# Designing a nanobody against a gp6-like connector protein

The target is a phage gp6-like head-tail connector protein from Synergistales. The site is a largely helical surface of aromatic, small nonpolar and acidic side chains, bordered by a long loop.

Target sequence: MTLAEAKSHLRVLYDDEDAYIEMLIAAAREYAENYQNRVYVERTDVNGNPVEAEAMPAMEKAACLLLIGHWFEHRETVNIGSTATEVPLSATMILNLRRNLPI

Starting nanobody: QVQLQESGGGLVQAGGSLRLSCAASGTIFNILFGGWYRQAPGKEREFVATILSSGTPYYADSVKGRFTISRDNAKNTVYLQMNSLKPEDTAVYYCAVEDGYGGRYDYGAEYWGQGTQVTVSS

Predicted complex (target, then binder):
Amino acid sequence: MTLAEAKSHLRVLYDDEDAYIEMLIAAAREYAENYQNRVYVERTDVNGNPVEAEAMPAMEKAACLLLIGHWFEHRETVNIGSTATEVPLSATMILNLRRNLPI
Amino acid sequence: QVQLQESGGGLVQAGGSLRLSCAASGTIFNILFGGWYRQAPGKEREFVATILSSGTPYYADSVKGRFTISRDNAKNTVYLQMNSLKPEDTAVYYCAVEDGYGGRYDYGAEYWGQGTQVTVSS
């Protein structure tokens, strides 16, 4: 997804946090990859071999937007450390549909 | 369950350096991503730097070229090397970590540290 799509979802009309939102986009993709054990962005493995990316379906993109919104809102509303904040169940339920469990 | 301990803050002269550490302990699977945020008095908390599970770092524009984030996965620790410090960098620095999912039915959660003070004198 693009920076513009994420900013539209977040209802952000300013540019001051573009670097943060770009980070959240990448973090959401990596979260989905780790949760589902899938690859959505082409990369090189530790041996230097290419790893093909698969296209991320619209539902997984929606889950990533939920994660981005959660982290963006959580950063603004949490004032002190200590209490864990779990990711939205709606995001993990979507990601679970195509989950490739490791054994 | 997970505890984050920040260290390495303190008082430093402008142009100096500090290295912050954030060690995660307890029942953590792995750090999916971890990073640093800061809050100066009377200001909102702002993003400083994050390092992703891939090792890819992200920085706020205000710290690019001066700060370097890194991680040691064996120690579940995230580091922030702060060089060329300016009085504008004065803030409480908070570590935040997204605990990873271990490949079962569990899911991750975000944890925040208590913060460490960094004061840069002119």
């Amino acid at each position: 997804m693009t920076l513009a799509e994420a900013k539209s979802h977040l209802r952000v009309l300013y540019d001051d946090e573009d670097a943060y939102i770009e980070m959240l986009i990448a973090a959401a993709r990596e979260y989905a990859e780790n949760y589902q054990n899938r690859v959505y962005v082409e990369r090189t493995d530790v041996n230097g071999n290419p790893v093909e990316a698969e296209a991320m379906p619209a539902m997984e993109k929606a889950a990533c937007l939920l994660l981005i919104g959660h982290w963006f809102e959580h950063r603004e509303t949490v004032n002190i450390g200590s209490t864990a904040t779990e990711v939205p169940l709606s995001a993990t339920m979507i990601l679970n549909l195509r989950r490739n469990l490791p054994i | 369950q997970v505890q984050l301990q920040e260290s390495g803050g303190g008082l430093v002269q402008a142009g100096g350096s500090l290295r912050l550490s954030c060690a995660a302990s307890g029942t953590i699977f792995n750090i999916l991503f971890g990073g640093w945020y800061r809050q100066a008095p009377g200001k909102e908390r702002e993003f400083v730097a994050t390092i992703l599970s891939s090792g890819t770092p992200y920085y706020a524009d205000s710290v690019k070229g001066r700060f370097t984030i890194s991680r040691d996965n064996a120690k579940n620790t995230v580091y922030l090397q702060m060089n060329s410090l300016k009085p504008e960098d004065t803030a409480v620095y908070y570590c935040a970590v997204e605990d990873g999912y271990g490949g079962r039915y569990d899911y991750g959660a975000e944890y925040w540290g208590q913060g460490t003070q960094v004061t840069v004198s002119s």

Numbering is sequential along each chain and follows no antibody scheme. All structures are computed, and each effect on binding is a prediction from the modelled interface rather than a measurement.

## The helical face and the neighbouring loop

The first variant combines F33S, Y58W and Y111R. In the starting binder, Phe33 rests on target Ala27 and Trp71, Tyr58 on target Met23 and Ala26, and Tyr111 on target Ala84. This variant is predicted to lose much of its affinity. It has no reliable pose, and although lost aromatic packing is a plausible cause, no single edit can be blamed.

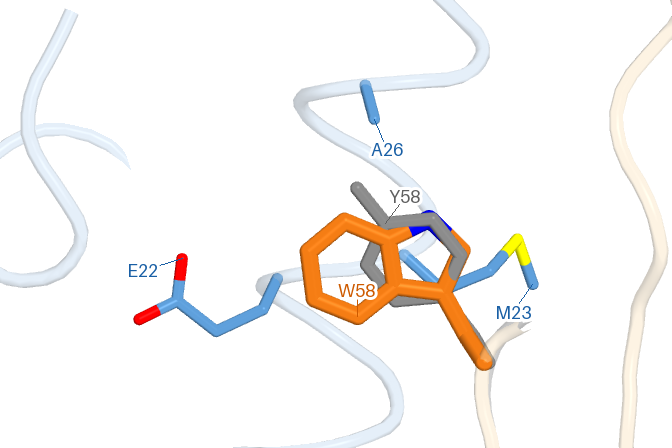
Y58W laid onto the earlier pose beside target Glu22, Met23 and Ala26, with the old side chain gray, the new one orange and target residues blue. Only one of the repeated predictions is pictured each time, with dashes for its possible hydrogen bonds; a bond that most other predictions lack is treated as absent in the text.

Next come F33L, T50S and G103N. Binder Phe33 meets target Ala27 and Trp71, Thr50 lies against target Met23, and Gly103 has no steady partner. Introduce these and what you get is a steep decline in predicted binding. No convincing complex emerges, perhaps because the smaller side chains at 33 and 50 leave gaps over the helices.

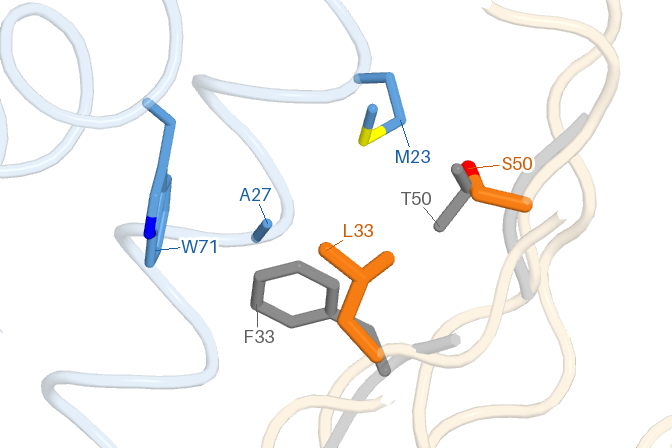
F33L and T50S with target Met23, Ala27 and Trp71.

L52D alone replaces a binder leucine that covers target Ala26, Ala27 and Glu30. Modelled binding is greatly diminished, and the nanobody's placement becomes uncertain. Aspartate would put a charge against two methyl groups and beside a glutamate, which probably costs both desolvation and repulsion.

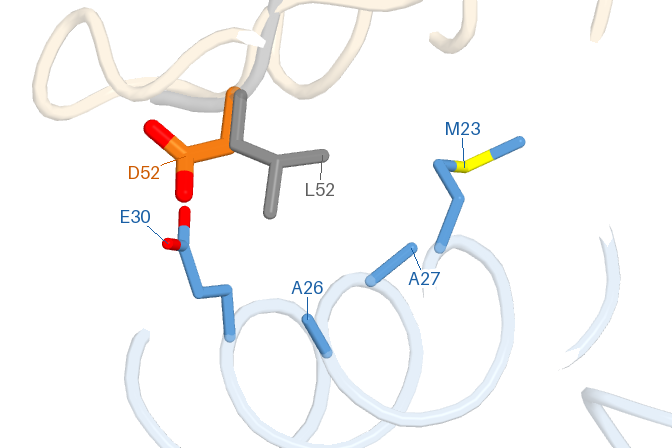
L52D laid onto the earlier pose, with target Met23, Ala26, Ala27 and Glu30.

Another variant carries Y58I, G108N and E110D. Binder Tyr58 covers target Met23 and Ala26, Gly108 grazes target Tyr31, Glu86 and Val87, and Glu110 pairs its backbone with that of target Thr85. If these are introduced, the computed verdict is severe impairment. With no dependable pose, I can only suspect lost ring packing or a disturbed CDR3 backbone.

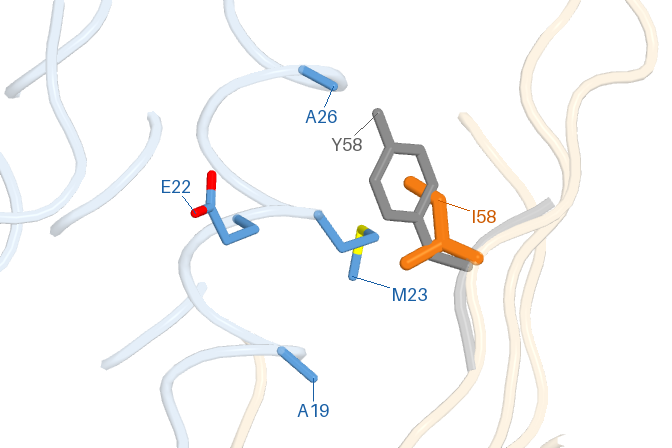
Y58I laid onto the earlier pose, with target Ala19, Glu22, Met23 and Ala26.

Y111D changes the binder tyrosine lying on Ala84 in the target's loop. The binder bearing it is expected to stick far worse than the best design so far. It cannot be placed with confidence; the ring probably helps hold CDR3 against the loop in a way that a short carboxylate cannot.

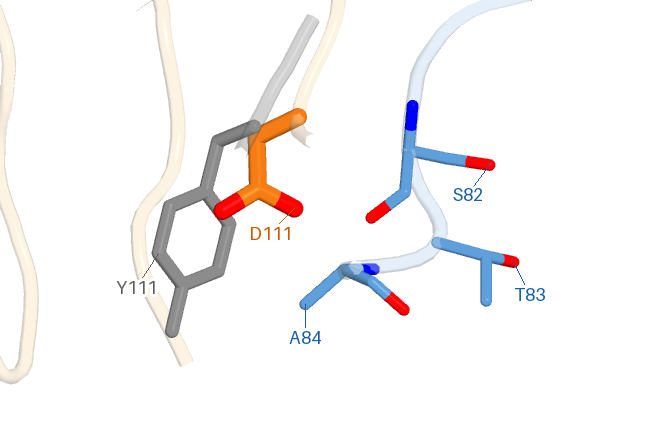
Y111D laid onto the earlier pose, with target Ser82, Thr83 and Ala84.

L32M, E110D and Y111R are tried together. Binder Leu32 touches target Tyr31 and Asn34, while Glu110 and Tyr111 meet target Thr85 and Ala84. With these in place, predicted engagement is far worse, with no trustworthy pose. Losing the ring at 111 again could be enough, though the edits are not separated.

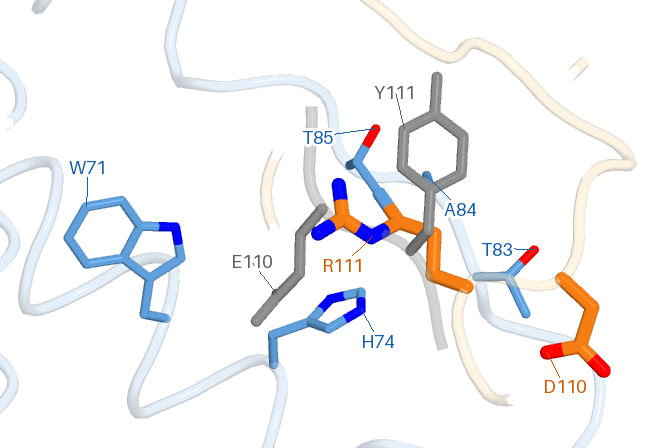
Y111R and E110D with target Trp71, His74, Thr83, Ala84 and Thr85.

L32S puts a small polar residue where the binder's leucine meets target Tyr31 and Asn34. The variant is expected to lose affinity heavily. No firm pose is found, and the likely reason is that serine offers too little nonpolar surface to the tyrosine ring.

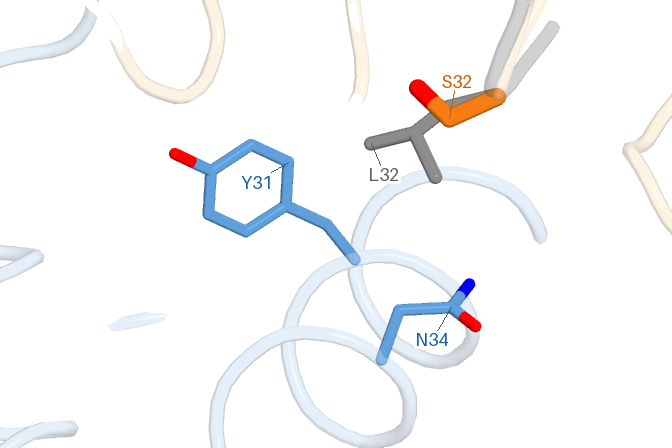
L32S laid onto the earlier pose, with target Tyr31 and Asn34.

## Polar contacts of CDR2 and CDR3

S53H, S54D and E110V alter hydrogen-bonding residues of the binder. Both serines bond to target Glu30, Ser53 also to target Asn34, and Glu110 to the backbone of target Thr85. Introduce them and you get a large decline in modelled binding. The pose is unresolved; repulsion between the new Asp54 and target Glu30 is one candidate explanation.

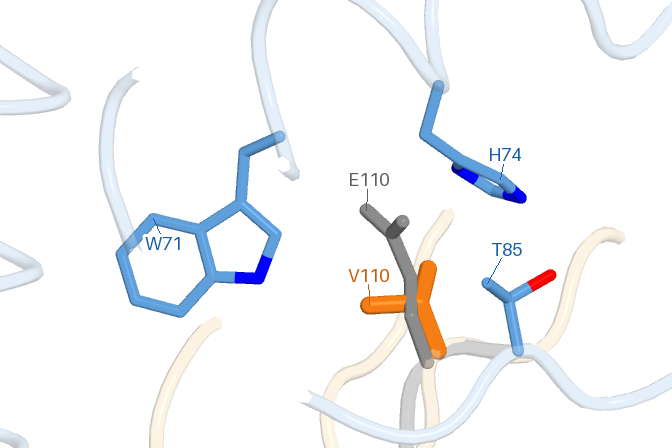
E110V laid onto the earlier pose, with target Trp71, His74 and Thr85.

D106E lengthens an acidic CDR3 residue that only brushes target Tyr35. Predicted binding is about preserved. The glutamate skims target Tyr35 and Arg99, apparently too lightly to matter, and the edit is not kept.

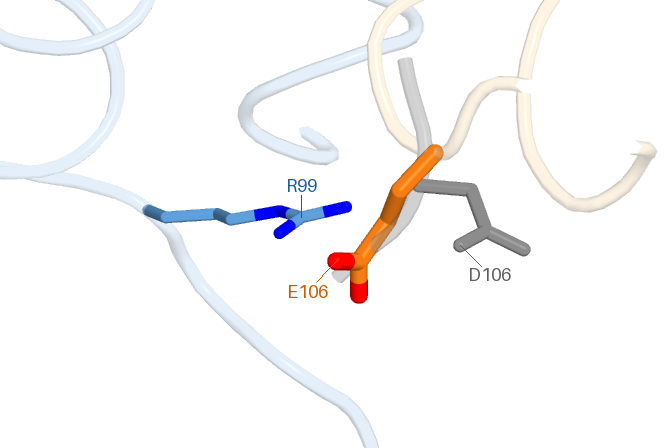
D106E with target Arg99.

G103K, R104Y and Y105D rewrite the adjacent stretch of CDR3. Binder Gly103 and Arg104 have no steady contacts, and Tyr105 just reaches target Arg99. The computed verdict is essentially no change. Lys103 grazes target Arg99 and Leu101, Tyr104 stays free, and Asp105 makes a backbone hydrogen bond with target Arg99. This stretch seems tolerant here, but the starting design remains the best so far.

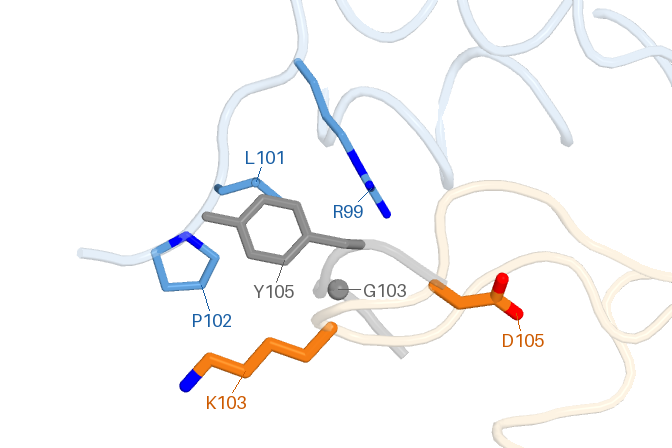
Y105D and G103K with target Arg99, Leu101 and Pro102.

S54R replaces a binder serine hydrogen-bonded to target Glu30. The resulting binder is predicted to stick about as well as the best design so far. Arginine lies against target Glu30 and forms salt bridges with it and Glu33, but also presses on the target's positively charged Arg43. These effects may cancel, and the serine stays.

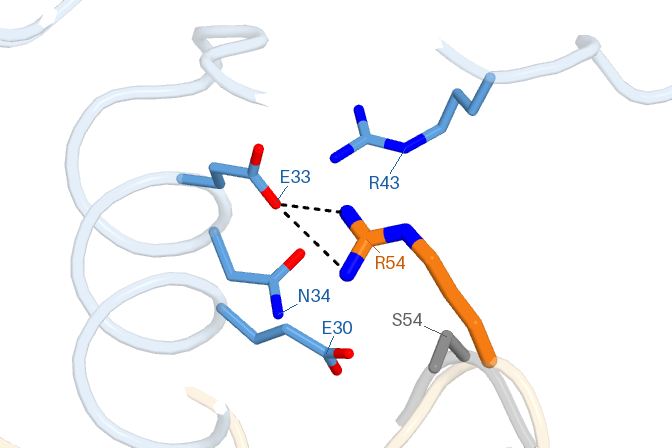
S54R with target Glu30, Glu33, Asn34 and Arg43.

## Around target Glu30 and Tyr31

The next variant has L52F, S53A and Y107F. Binder Leu52 sits on target Ala26, Ala27 and Glu30, Ser53 bonds to target Glu30 and Asn34, and Tyr107 lightly touches target Tyr31, Tyr35, Val87 and Thr92. With these in place, the target is engaged far worse in the prediction. No credible pose remains to show why, though crowding at 52 or the missing hydroxyl at 53 could contribute.

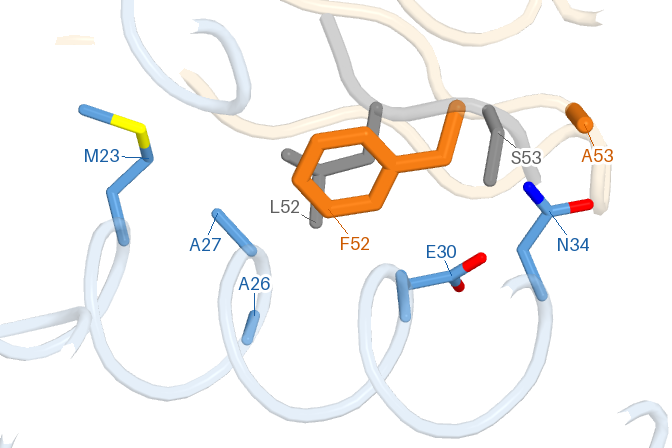
L52F and S53A with target Met23, Ala26, Ala27, Glu30 and Asn34.

Y107T changes only that binder tyrosine, with its glancing contacts around target Tyr31 and Thr92. This variant is predicted to gain affinity. Threonine settles against target Thr92, suggesting that a compact branched side chain fits where the large ring never seats well. Y107T is carried forward.

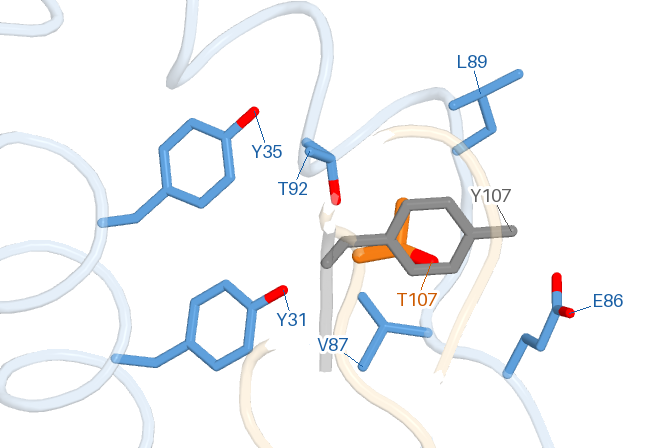
Y107T with target Tyr31, Tyr35, Val87 and Thr92.

On that background come S53D, T56S and E98L. Binder Ser53 bonds to target Glu30, Thr56 grazes that same glutamate, and Glu98 both touches and hydrogen-bonds to target Trp71. Introduce these and what you get is an improvement in predicted binding, so all three are kept.

Asp53 retains a backbone hydrogen bond to target Glu30, Ser56 still grazes it, and Leu98 rests on target Tyr31. Elsewhere, binder Phe33 gains packing on target Glu30 and Tyr31, and binder Glu110 gains a hydrogen bond to target His70. Leucine may suit these aromatic surroundings better than a carboxylate does, but the credit belongs to the set.

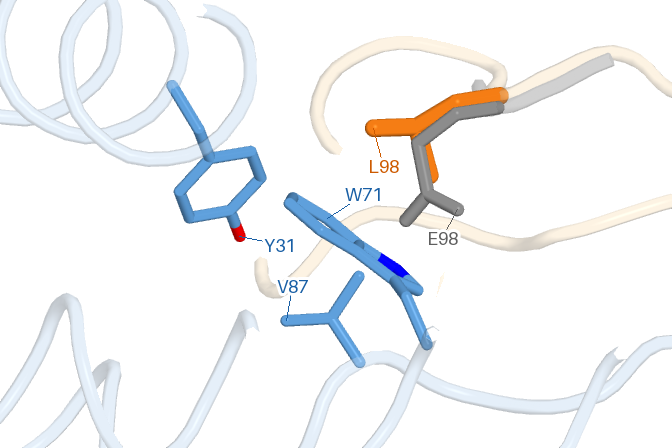
E98L with target Tyr31, Trp71 and Val87.

## The nonpolar centre and its rim

F33P, L98F and G103D are made on this new best design. Binder Phe33 now contacts target Ala27, Glu30, Tyr31 and Trp71, Leu98 meets target Tyr31, and Gly103 brushes target Glu86. Computed binding is sharply diminished.

Pro33 scarcely reaches target Ala27, although Phe98 lies against target Tyr31 and Val87. Binder Leu32 loses its packing on target Asn34, and binder Arg104 loses its packing and backbone hydrogen bond with target Glu86. Removing the ring at 33 is my main suspect, though it is never tested alone. The edits are dropped.

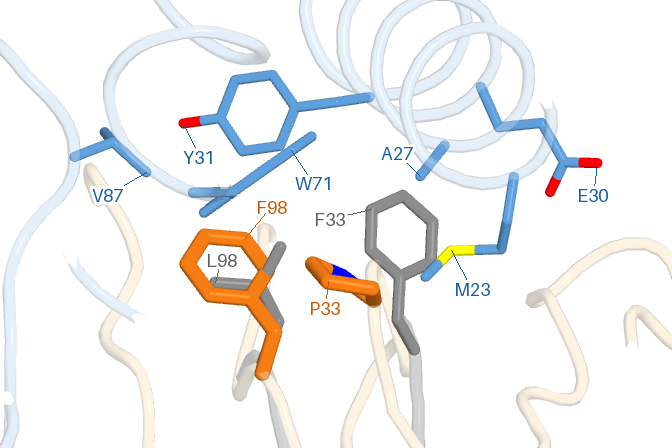
F33P and L98F with target Ala27, Glu30, Tyr31, Trp71 and Val87.

Y101M replaces a CDR3 tyrosine that by now only skims target Asn34. If it is introduced, the predicted verdict is no real change. Methionine finds no steady partner, and binder Arg104 loses its packing on target Glu86. Position 101 seems to contribute little in this pose, and the tyrosine is retained.

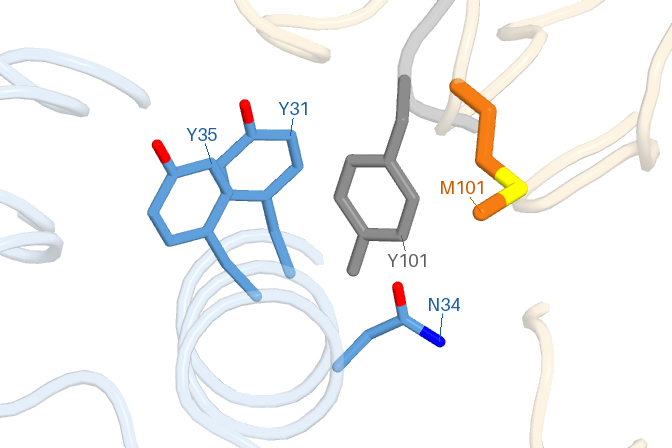
Y101M with target Tyr31, Asn34 and Tyr35.

T50M lengthens the binder residue resting against target Met23. The binder bearing it is predicted to stick far worse than the best design so far. Its placement is unreliable, and I would infer that there is too little room for a long side chain where binder Phe47 and Tyr58 also converge on that methionine.

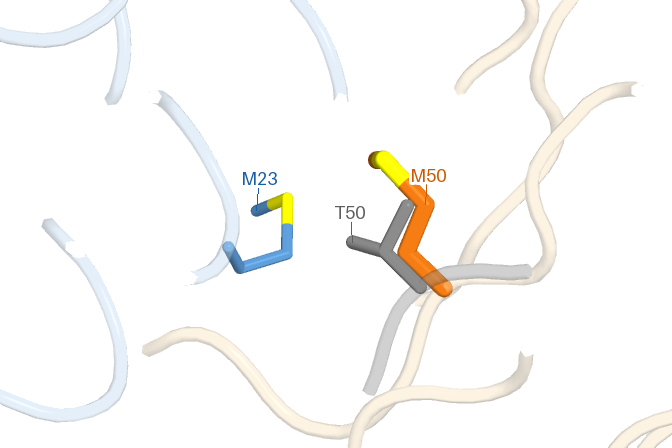
T50M with target Met23.

## What the target asks of a binder

The best design overall carries S53D, T56S, E98L and Y107T. It is predicted to bind far better than the start, although its modelled interface is only moderately confident.

Final sequence: QVQLQESGGGLVQAGGSLRLSCAASGTIFNILFGGWYRQAPGKEREFVATILDSGSPYYADSVKGRFTISRDNAKNTVYLQMNSLKPEDTAVYYCAVLDGYGGRYDTGAEYWGQGTQVTVSS

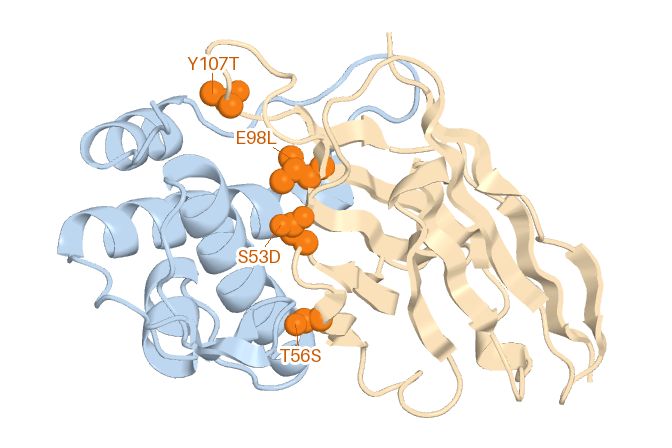
The whole final complex, with the target pale blue, the binder pale orange and the side chains that differ from the start as orange spheres.

The predictions favor close nonpolar cover over the target's helices, from Met23 to Tyr31 and across to Trp71. Single edits support keeping binder Leu32, Leu52 and the compact Thr50. Aromatic residues at binder positions 33 and 58 and leucine at 98 also look suitable, but that evidence comes from combined edits. Target Glu30 is met by hydrogen bonds from binder positions 53 and 54, and arginine serves about as well as serine at 54.

Along the target's loop and the following helix, the predictions favor threonine over tyrosine at binder position 107 and a ring at 111 over target Ala84. In the final model, binder Gly108 and Glu110 pair their backbones with target Val87 and Thr85, and Glu110 also bonds to target His70 and Trp71. Binder positions 101 and 103 to 106 accept some substitutions without predicted gain.

The changes to avoid are an acid at 52 or 111, a small polar residue at 32, a long side chain at 50 and, less certainly, loss of the ring at 33.